# Single and Paired Substitutions in a Nanobody Against an Acyl-CoA Thioester Hydrolase

The target was an acyl-CoA thioester hydrolase of the YbgC/YbaW family from Akkermansia, and the binder was a nanobody.

Target sequence: MNENYPCMPFVRTRQVAFHDTDASGVAHFTRLLCLVEEVEHEYLRSRGLEVLSPDCGWPRVHVEVDYSSSAGLGDWLSIELSLGHVGTSSLEWKFAVFHSERPVMQGRYVVVRVGRGGKPQAISEAEKECLISGFSKEGNACK

Starting nanobody sequence: EVQLVESGGGLVQAGGSLRLSCVASGITISGLTLAWYRQPPGNERDWVATIKNGKTDYADSVKGRFTVSRDNAKNTLYLQMNSLEPEDTATYYCWDFQNIIWGQGTLVTVSS

Here is the predicted structure of the unmutated complex.
Amino acid sequence: MNENYPCMPFVRTRQVAFHDTDASGVAHFTRLLCLVEEVEHEYLRSRGLEVLSPDCGWPRVHVEVDYSSSAGLGDWLSIELSLGHVGTSSLEWKFAVFHSERPVMQGRYVVVRVGRGGKPQAISEAEKECLISGFSKEGNACK
Amino acid sequence: EVQLVESGGGLVQAGGSLRLSCVASGITISGLTLAWYRQPPGNERDWVATIKNGKTDYADSVKGRFTVSRDNAKNTLYLQMNSLEPEDTATYYCWDFQNIIWGQGTLVTVSS
Repeated sequence: MNENYPCMPFVRTRQVAFHDTDASGVAHFTRLLCLVEEVEHEYLRSRGLEVLSPDCGWPRVHVEVDYSSSAGLGDWLSIELSLGHVGTSSLEWKFAVFHSERPVMQGRYVVVRVGRGGKPQAISEAEKECLISGFSKEGNACK
Repeated sequence: EVQLVESGGGLVQAGGSLRLSCVASGITISGLTLAWYRQPPGNERDWVATIKNGKTDYADSVKGRFTVSRDNAKNTLYLQMNSLEPEDTATYYCWDFQNIIWGQGTLVTVSS
């Protein structure tokens, strides 16, 4: 085995709702990003991490997105989330959104861990292990 | 580090065939969602084909002529291109949706 990180994405599905669409019946790009954010929050909770509290937050500081095709009302989307670079107080999230096998959009964004007062706060080594291990296949730890 | 390296491009006559390869290193491609994109000269990068959970899909312009596949033992993604047309001329890129990484590309030129 020649891989450094046997990581598999965290996958969830979401259906495009009426409130996600614009006047053309097409899902608005910002709504698709909100769906990705919901999957990120679901992942964090599944690992026992807080999404938001007086002492914890994850504001976005950078977003890159490429769009390949549209999604319409009623479409079931597969939302794939992966963890990229893990910094001292930052996380890189990588994502892809599909309608079946057809890519809708993909990209990455960076969040910063903040504590009370909105100041950057280090992510503990235990928290980093919890974040990384959720992407390990079949119980193998990421190196 | 994760790397994708494309090969197999070249000059071919219209109606001909080529097989492109994308060899991955630093990651196992089994279970990944991978794609081929292409960038015609002076144009934007266009989606060509995706392989995801053993299923495939293709852009309408290549459906029936191109086949994407993977060989997990060789850690390689393939694109079989048949019945090539001049409009297929482009630099072809392998893409990994999980790691957000492109290969360097391989040029395919189809002459009339």

Structures and binding outcomes alike were computed from modelled interfaces, not measured. Residues are numbered sequentially along each chain, not by an antibody scheme.

## 1. Mutant G26Q

The first substitution, G26Q, lay at the start of CDR1. Gly26 of the starting design sat near the target's Asn2 and Asn4 without making a firm contact. The longer, polar glutamine was predicted to be harmless, leaving binding about where it was, and the starting design remained the running best. Gln26 only grazed the target's Asn4, while the binder's Asp57 lost its salt bridge with the target's Arg102. The likely reason for so little change is that this position lay at the margin of the contact and had little to lose.

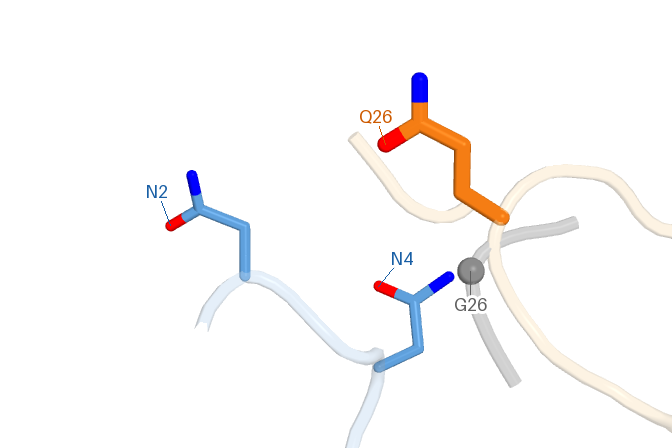
Close-up of G26Q, with the old side chain in gray, the new one in orange, and the target's Asn2 and Asn4 in blue. Dashes in these pictures mark polar contacts in a single prediction; the text goes by what most predictions agree on, which may be fewer bonds.

## 2. Mutant G31S

G31S placed a small hydroxyl-bearing side chain further along CDR1, where Gly31 came close to the target's Met8 but offered it no side chain. Predicted binding was essentially unchanged, and the starting design was kept. Ser31 approached Met8 as lightly as glycine had. Elsewhere, the binder's Tyr37 gained a hydrogen bond to the target's Gln106. Serine is probably too small and too polar to do much against a methionine.

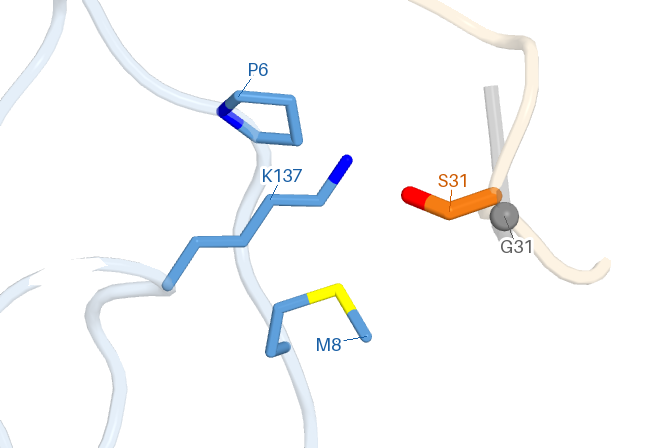
Close-up of G31S, with the target's Pro6, Met8 and Lys137.

## 3. Mutant Y58S

In Y58S, a large aromatic residue at the end of CDR2 was exchanged for a small polar one. Tyr58 had made only slight contact with the target's Arg102. Predicted binding was stronger, so Y58S was carried forward as the running best. Ser58 had no steady contact with the target at all, so the contacts do not explain the gain. They show only that little was given up when the tyrosine was removed.

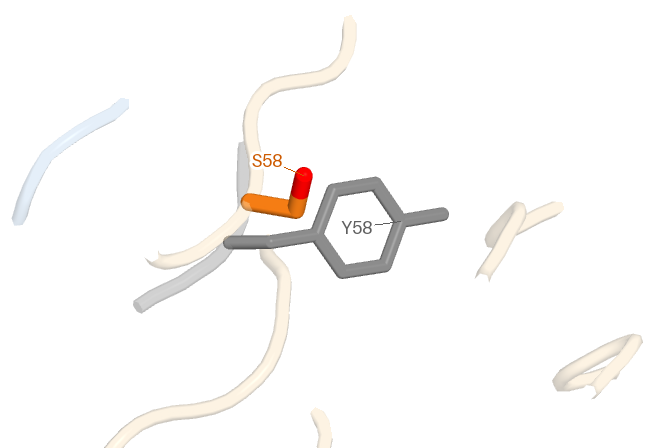
Close-up of Y58S, where no target residue is close enough to be drawn.

## 4. Mutant K55F

The next substitution, K55F, was also in CDR2. Lys55 lay against the target's Glu101, a basic side chain beside an acidic one. With phenylalanine there, the mutant was predicted to bind much more weakly, and it was set aside. The model could no longer place the interface with confidence, so no new contacts can be described. A plausible reason is charge: phenylalanine cannot offer Glu101 the positive partner that lysine does.

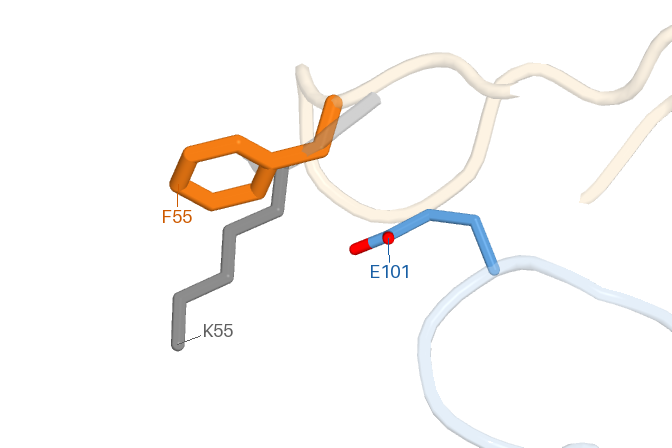
Close-up of K55F, with the target's Glu101.

## 5. Mutant W95E, N99Q

Two CDR3 residues were changed together. Trp95 packed against the target's Gln106, and Asn99 lay close to the target's Lys94. W95E replaced a broad aromatic surface with a charged side chain, and N99Q lengthened a polar one. The pair was predicted to be severely harmful, and the running best stood. The modelled interface became unreliable. Loss of the large aromatic side chain at position 95 may have contributed, but the two substitutions were not tested apart.

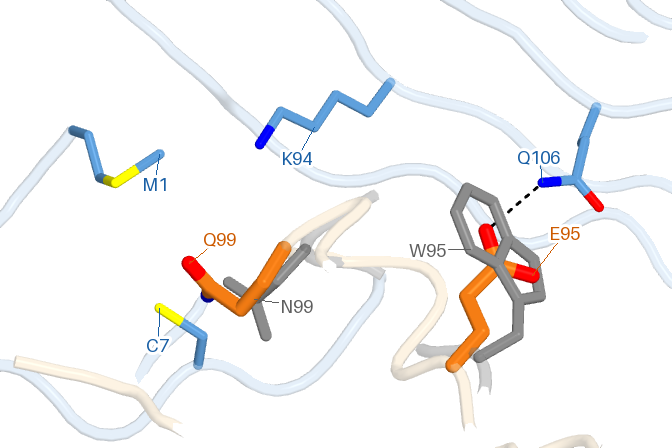
Close-up of W95E and N99Q, with the target's Met1, Cys7, Lys94 and Gln106.

## 6. Mutant T33V, D57E

This mutant joined T33V in CDR1 to D57E in CDR2. Thr33 hydrogen-bonded to the target's Glu80 and packed on its Phe98. Asp57 packed on the target's Glu101, although both are acidic. Together the substitutions were predicted to be harmless, with no real gain, and the running best was unchanged. Val33 kept the packing on Phe98 but not the hydrogen bond, and Glu57 still lay against Glu101. The binder's Lys52 also lost a hydrogen bond to the target's Ser78. The likely reason is that both replacements were conservative: valine is close to threonine in size, and glutamate keeps aspartate's charge.

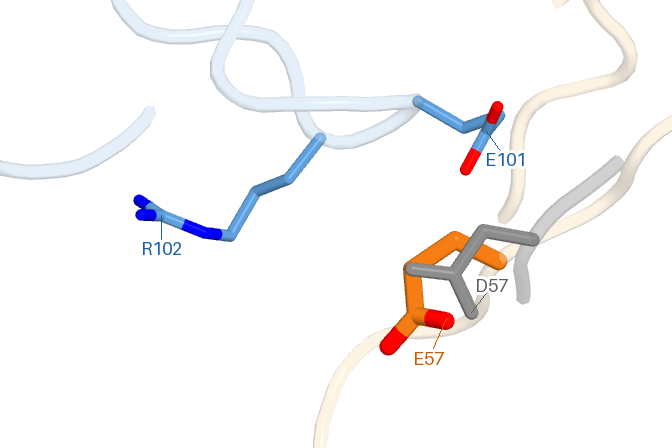
Close-up of D57E, with the target's Glu101 and Arg102.

## 7. Mutant G31Y, Q98N

G31Y put a large aromatic side chain in CDR1, where glycine had only approached the target's Met8. Q98N shortened a CDR3 side chain that hydrogen-bonded to the backbone of the target's Cys7 and packed on Met8, Pro9 and Ser82; Gln98 also used its own backbone to hydrogen-bond to Lys94. The double mutant was predicted to bind more tightly and became the running best. Tyr31 packed on the target's Met8 and Lys137. Asn98 packed on Pro9, hydrogen-bonded to Glu80, and made a backbone hydrogen bond to Ser82. Meanwhile, the binder's Thr50 lost its hydrogen bond to the backbone of Glu101. The new bulk at position 31 probably helped, but the pair leaves the credit undivided.

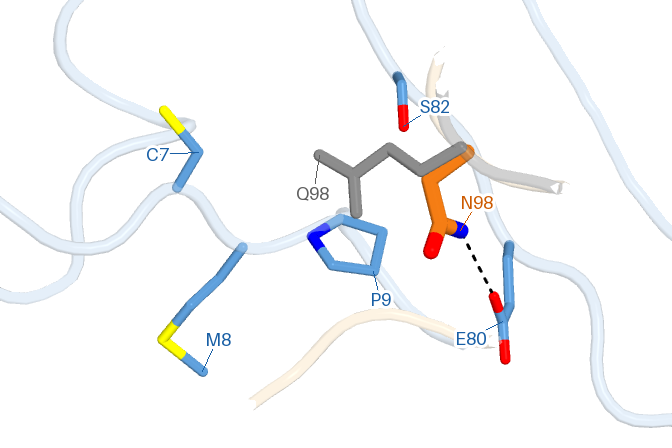
Close-up of Q98N, with the target's Cys7, Met8, Pro9, Glu80 and Ser82.

## 8. Mutant I100F

I100F exchanged one nonpolar side chain for a larger, aromatic one in CDR3. Ile100 packed on the target's Lys94. Predicted binding was stronger again, and I100F joined the running best. Phe100 packed on both Lys94 and Phe95 of the target. In CDR1, Ile27 and Leu32 now packed on the target's Pro6, and Thr28 formed a backbone-to-backbone hydrogen bond with Asn4, while Tyr31 lost its packing on Met8 and Lys137. The larger nonpolar surface at position 100 is the simplest explanation, though the contacts shifted well beyond it.

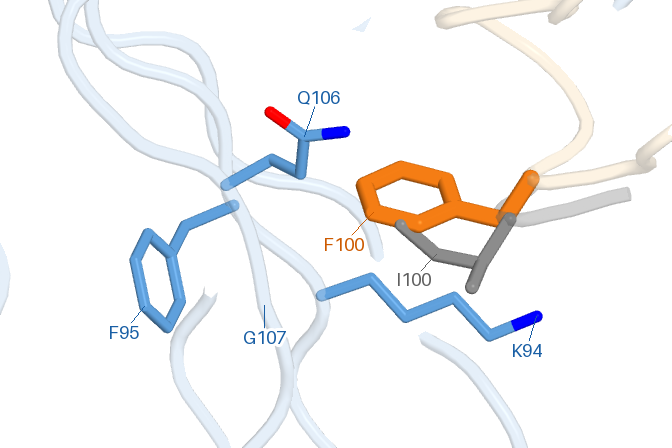
Close-up of I100F, with the target's Lys94, Phe95, Gln106 and Gly107.

## 9. Mutant F100S

The same position was then changed to serine. Phe100 of the running best packed on the target's Lys94 and Phe95, and F100S replaced it with a small polar side chain. The substitution was predicted to be very harmful and was not kept. No dependable arrangement of the interface emerged from the model. Serine lacks the nonpolar bulk that both isoleucine and phenylalanine had supplied here, which is the likely reason.

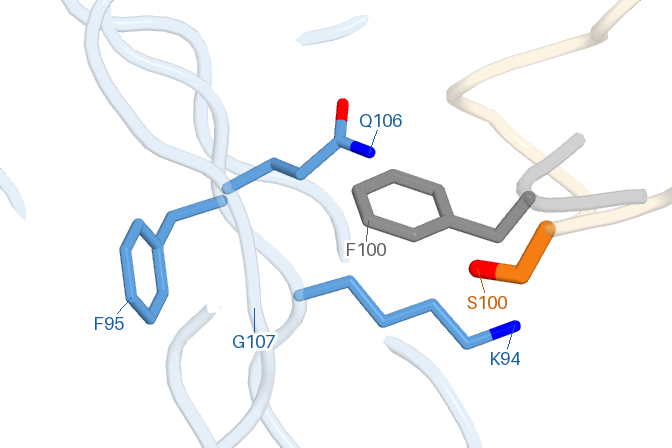
Close-up of F100S, with the target's Lys94, Phe95, Gln106 and Gly107.

## 10. Mutant N98Q, F100D

N98Q restored the starting residue at position 98, where Asn98 now lay only lightly against the target's Pro6, Met8 and Pro9. F100D, made with it, put an acidic side chain in place of the phenylalanine that packed on Lys94 and Phe95. Predicted binding was much weaker, and the running best was retained. Again the model gave no trustworthy interface. An acid near Lys94 might have seemed well matched by charge, but it brings no nonpolar bulk; that is a likely cause, although the share of N98Q is unknown.

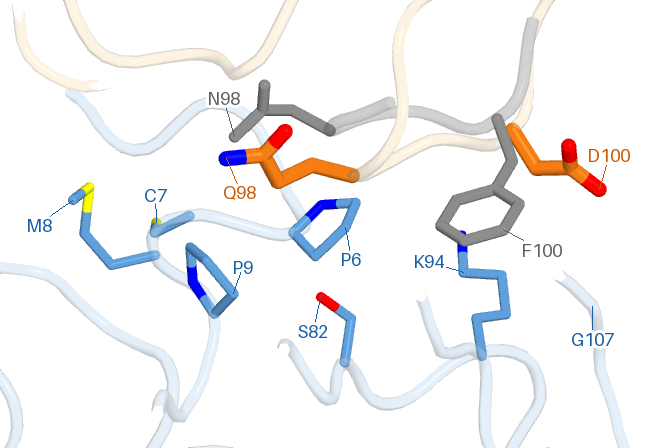
Close-up of N98Q and F100D, with the target's Pro6, Cys7, Met8, Pro9, Ser82, Lys94 and Gly107.

## 11. Mutant I27L, T33I

Two CDR1 residues changed here, both to nonpolar side chains. Ile27 packed on the target's Pro6, and Thr33 packed on its Phe98. I27L together with T33I was predicted to be harmful, and the running best stayed in place. Leu27 came only near the target's Asn4, while Ile33 still packed on Phe98. The backbone hydrogen bond between the binder's Thr28 and Asn4 disappeared, as did the packing of Trp95 on Gln106. These losses fit the weaker prediction, but they cannot be assigned to either substitution.

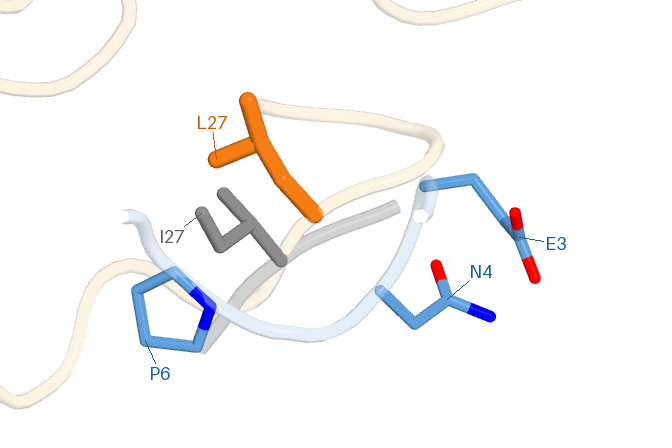
Close-up of I27L, with the target's Glu3, Asn4 and Pro6.

## 12. Mutant F100L

F100L kept position 100 nonpolar but removed the aromatic ring that packed on the target's Lys94 and Phe95. The mutant was predicted to bind more tightly, and leucine was carried forward. Leu100 packed on Lys94, Gly107 and Arg108 of the target. Tyr31 regained its packing on Met8 and Lys137 and added a hydrogen bond to Lys137, whereas the CDR1 contacts with Pro6 and Asn4 were lost. Leucine probably suits this site because it remains bulky and nonpolar while being smaller than phenylalanine.

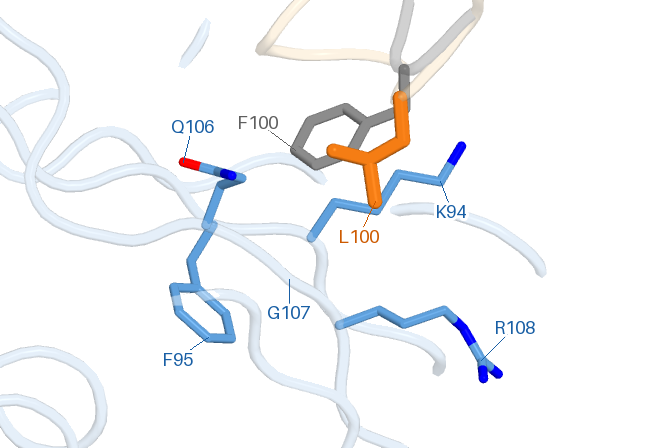
Close-up of F100L, with the target's Lys94, Phe95, Gln106, Gly107 and Arg108.

## 13. Mutant D57P

D57P replaced a charged CDR2 residue with a rigid, uncharged one. Asp57 packed on the target's Glu101. The substitution was predicted to be strongly harmful, and Asp57 was retained. Pro57 nevertheless still packed on Glu101. Tyr31 lost its contacts with Met8 and Lys137, while Leu32 gained packing on Pro6 and Tyr37 a hydrogen bond to Ser68. These mixed changes do not account for so large a drop; proline's stiffness may have disturbed the loop.

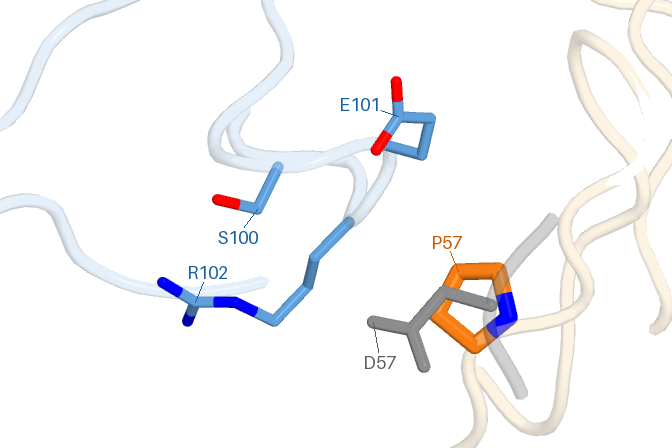
Close-up of D57P, with the target's Ser100, Glu101 and Arg102.

## 14. Mutant Y31H, N98G

Y31H altered the CDR1 side chain that packed on the target's Met8 and Lys137 and hydrogen-bonded to Lys137. N98G removed the CDR3 side chain that packed on Pro9 and hydrogen-bonded to Glu80. Predicted binding was weaker, and neither substitution was kept. His31 packed on Met8 alone, and Gly98 only brushed Ser82 and Lys94. Asp57 also lost its packing on Glu101. Glycine has no side chain with which to replace asparagine's contacts, a likely part of the loss, but the effects of the two were not separated.

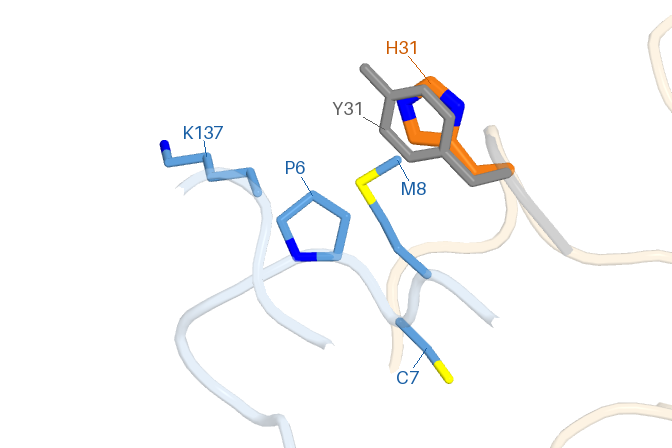
Close-up of Y31H, with the target's Pro6, Cys7, Met8 and Lys137.

## 15. Mutant G26D

Position 26 was revisited with G26D, an acidic side chain in place of none. In the running best, the backbone of Gly26 hydrogen-bonded to the target's Asn4. The substitution was predicted to be harmless, with binding about the same, and glycine was kept. Asp26 lay loosely near Glu3 and Asn4, without the former hydrogen bond. As with glutamine earlier, the small effect suggests a position that contributes little.

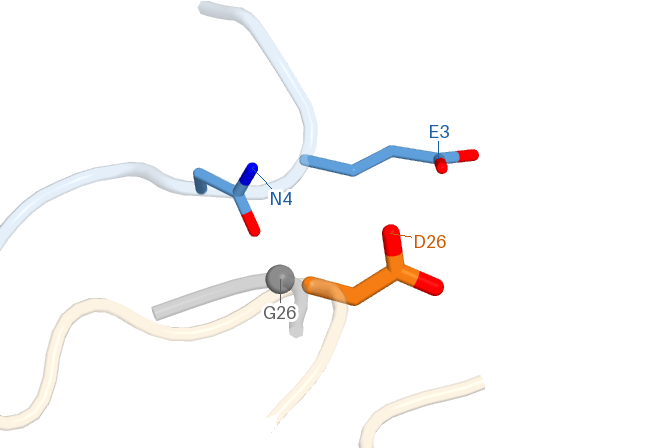
Close-up of G26D, with the target's Glu3 and Asn4.

## 16. Mutant T50N

T50N substituted one polar CDR2 residue for another. The side chain of Thr50 hydrogen-bonded to the backbone of the target's Glu101 and packed on the same residue. The mutant was predicted to bind much more weakly, and threonine remained. Asn50 kept the hydrogen bond but lost the packing, and the binder's Trp47 no longer packed on Arg102. Asparagine is larger and lacks threonine's methyl group, so it probably fits less well at this spot.

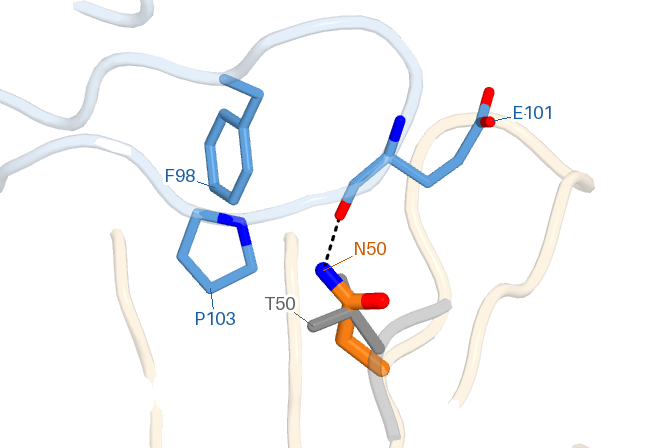
Close-up of T50N, with the target's Phe98, Glu101 and Pro103.

## 17. Mutant I27L, Y31M

I27L returned, this time with Y31M. Ile27 packed on the target's Cys7 and made a backbone hydrogen bond to Asn4; Tyr31 packed on Met8 and Lys137 and hydrogen-bonded to Lys137. Together the substitutions were predicted to be helpful, and the mutant became the running best. Leu27 touched Pro6 only lightly, and Met31 packed on Met8. In CDR3, Asn99 packed on Tyr5 and its side chain hydrogen-bonded to the backbone of Pro6, while Ile101 also packed on Tyr5. Methionine's nonpolar side chain suits Met8, but the gain belongs to the pair.

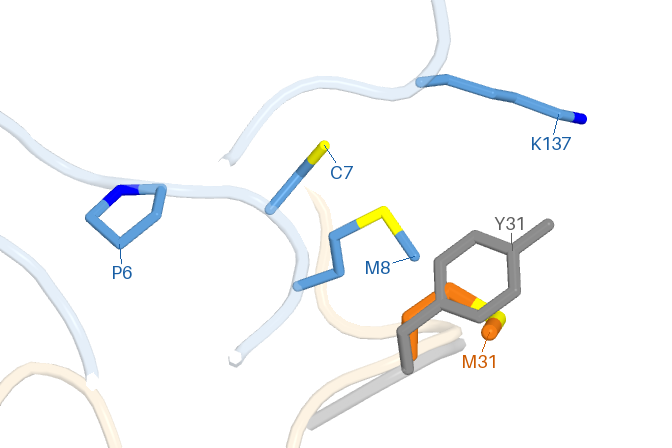
Close-up of Y31M, with the target's Pro6, Cys7, Met8 and Lys137.

## 18. Mutant F97R

F97R put a long, positively charged side chain in the middle of CDR3. Phe97 packed on the target's Ala96, Phe98, Pro103 and Gln106. The substitution was predicted to be highly harmful, and Phe97 was kept. The model found no convincing placement for the mutant. Arginine's charge is poorly suited to a largely nonpolar setting, which probably explains the loss.

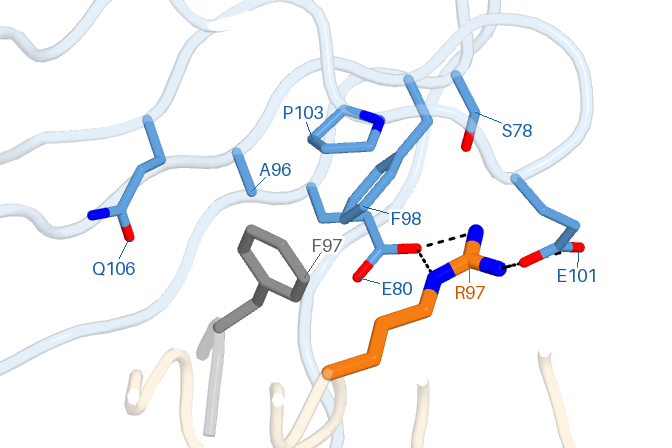
Close-up of F97R, with the target's Ser78, Glu80, Ala96, Phe98, Glu101, Pro103 and Gln106.

## The best design

The overall best was the I27L, Y31M mutant, which also carried Y58S, Q98N and I100L relative to the start. Its predicted binding was much stronger than that of the starting design, and its interface was modelled with confidence.

Final nanobody sequence: EVQLVESGGGLVQAGGSLRLSCVASGLTISMLTLAWYRQPPGNERDWVATIKNGKTDSADSVKGRFTVSRDNAKNTLYLQMNSLEPEDTATYYCWDFNNLIWGQGTLVTVSS

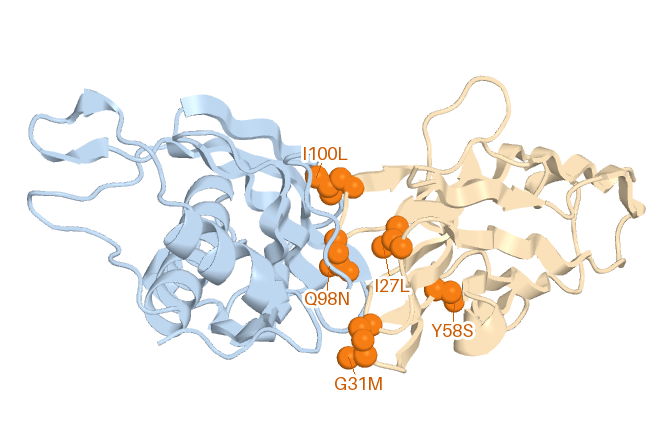
The whole final complex, with the target in pale blue, the binder in pale orange, and the side chains that differ from the start as orange spheres.

## What this target wants from a binder

The predictions favor a nonpolar core in CDR3. Phe97 should stay aromatic against the target's Ala96, Phe98 and Pro103, since arginine there was predicted to be very harmful. Position 100 calls for nonpolar bulk beside Lys94: leucine was favored over phenylalanine, and phenylalanine over isoleucine. Serine failed there, as did aspartate in a pair.

CDR2 needs side chains suited to Glu101. Lys55 and Thr50 were each favored over the one alternative tried. At position 57 an acid was favored over proline, and glutamate was tolerated alongside T33V. Lys52, which was never varied, formed a salt bridge with Glu80 in the final model.

Other lessons are less certain. Tyrosine and methionine at position 31, facing Met8, each appeared in a helpful pair, whereas serine alone brought no gain. Asparagine at position 98 arrived in a helpful pair and glycine in a harmful one. I27L belonged to one harmful pair and one helpful pair, so its own effect is unresolved. Position 26 seems to tolerate change, and position 58 did better without its tyrosine. Above all, the predictions advise against placing polar or charged side chains where CDR3 meets the target's nonpolar surface.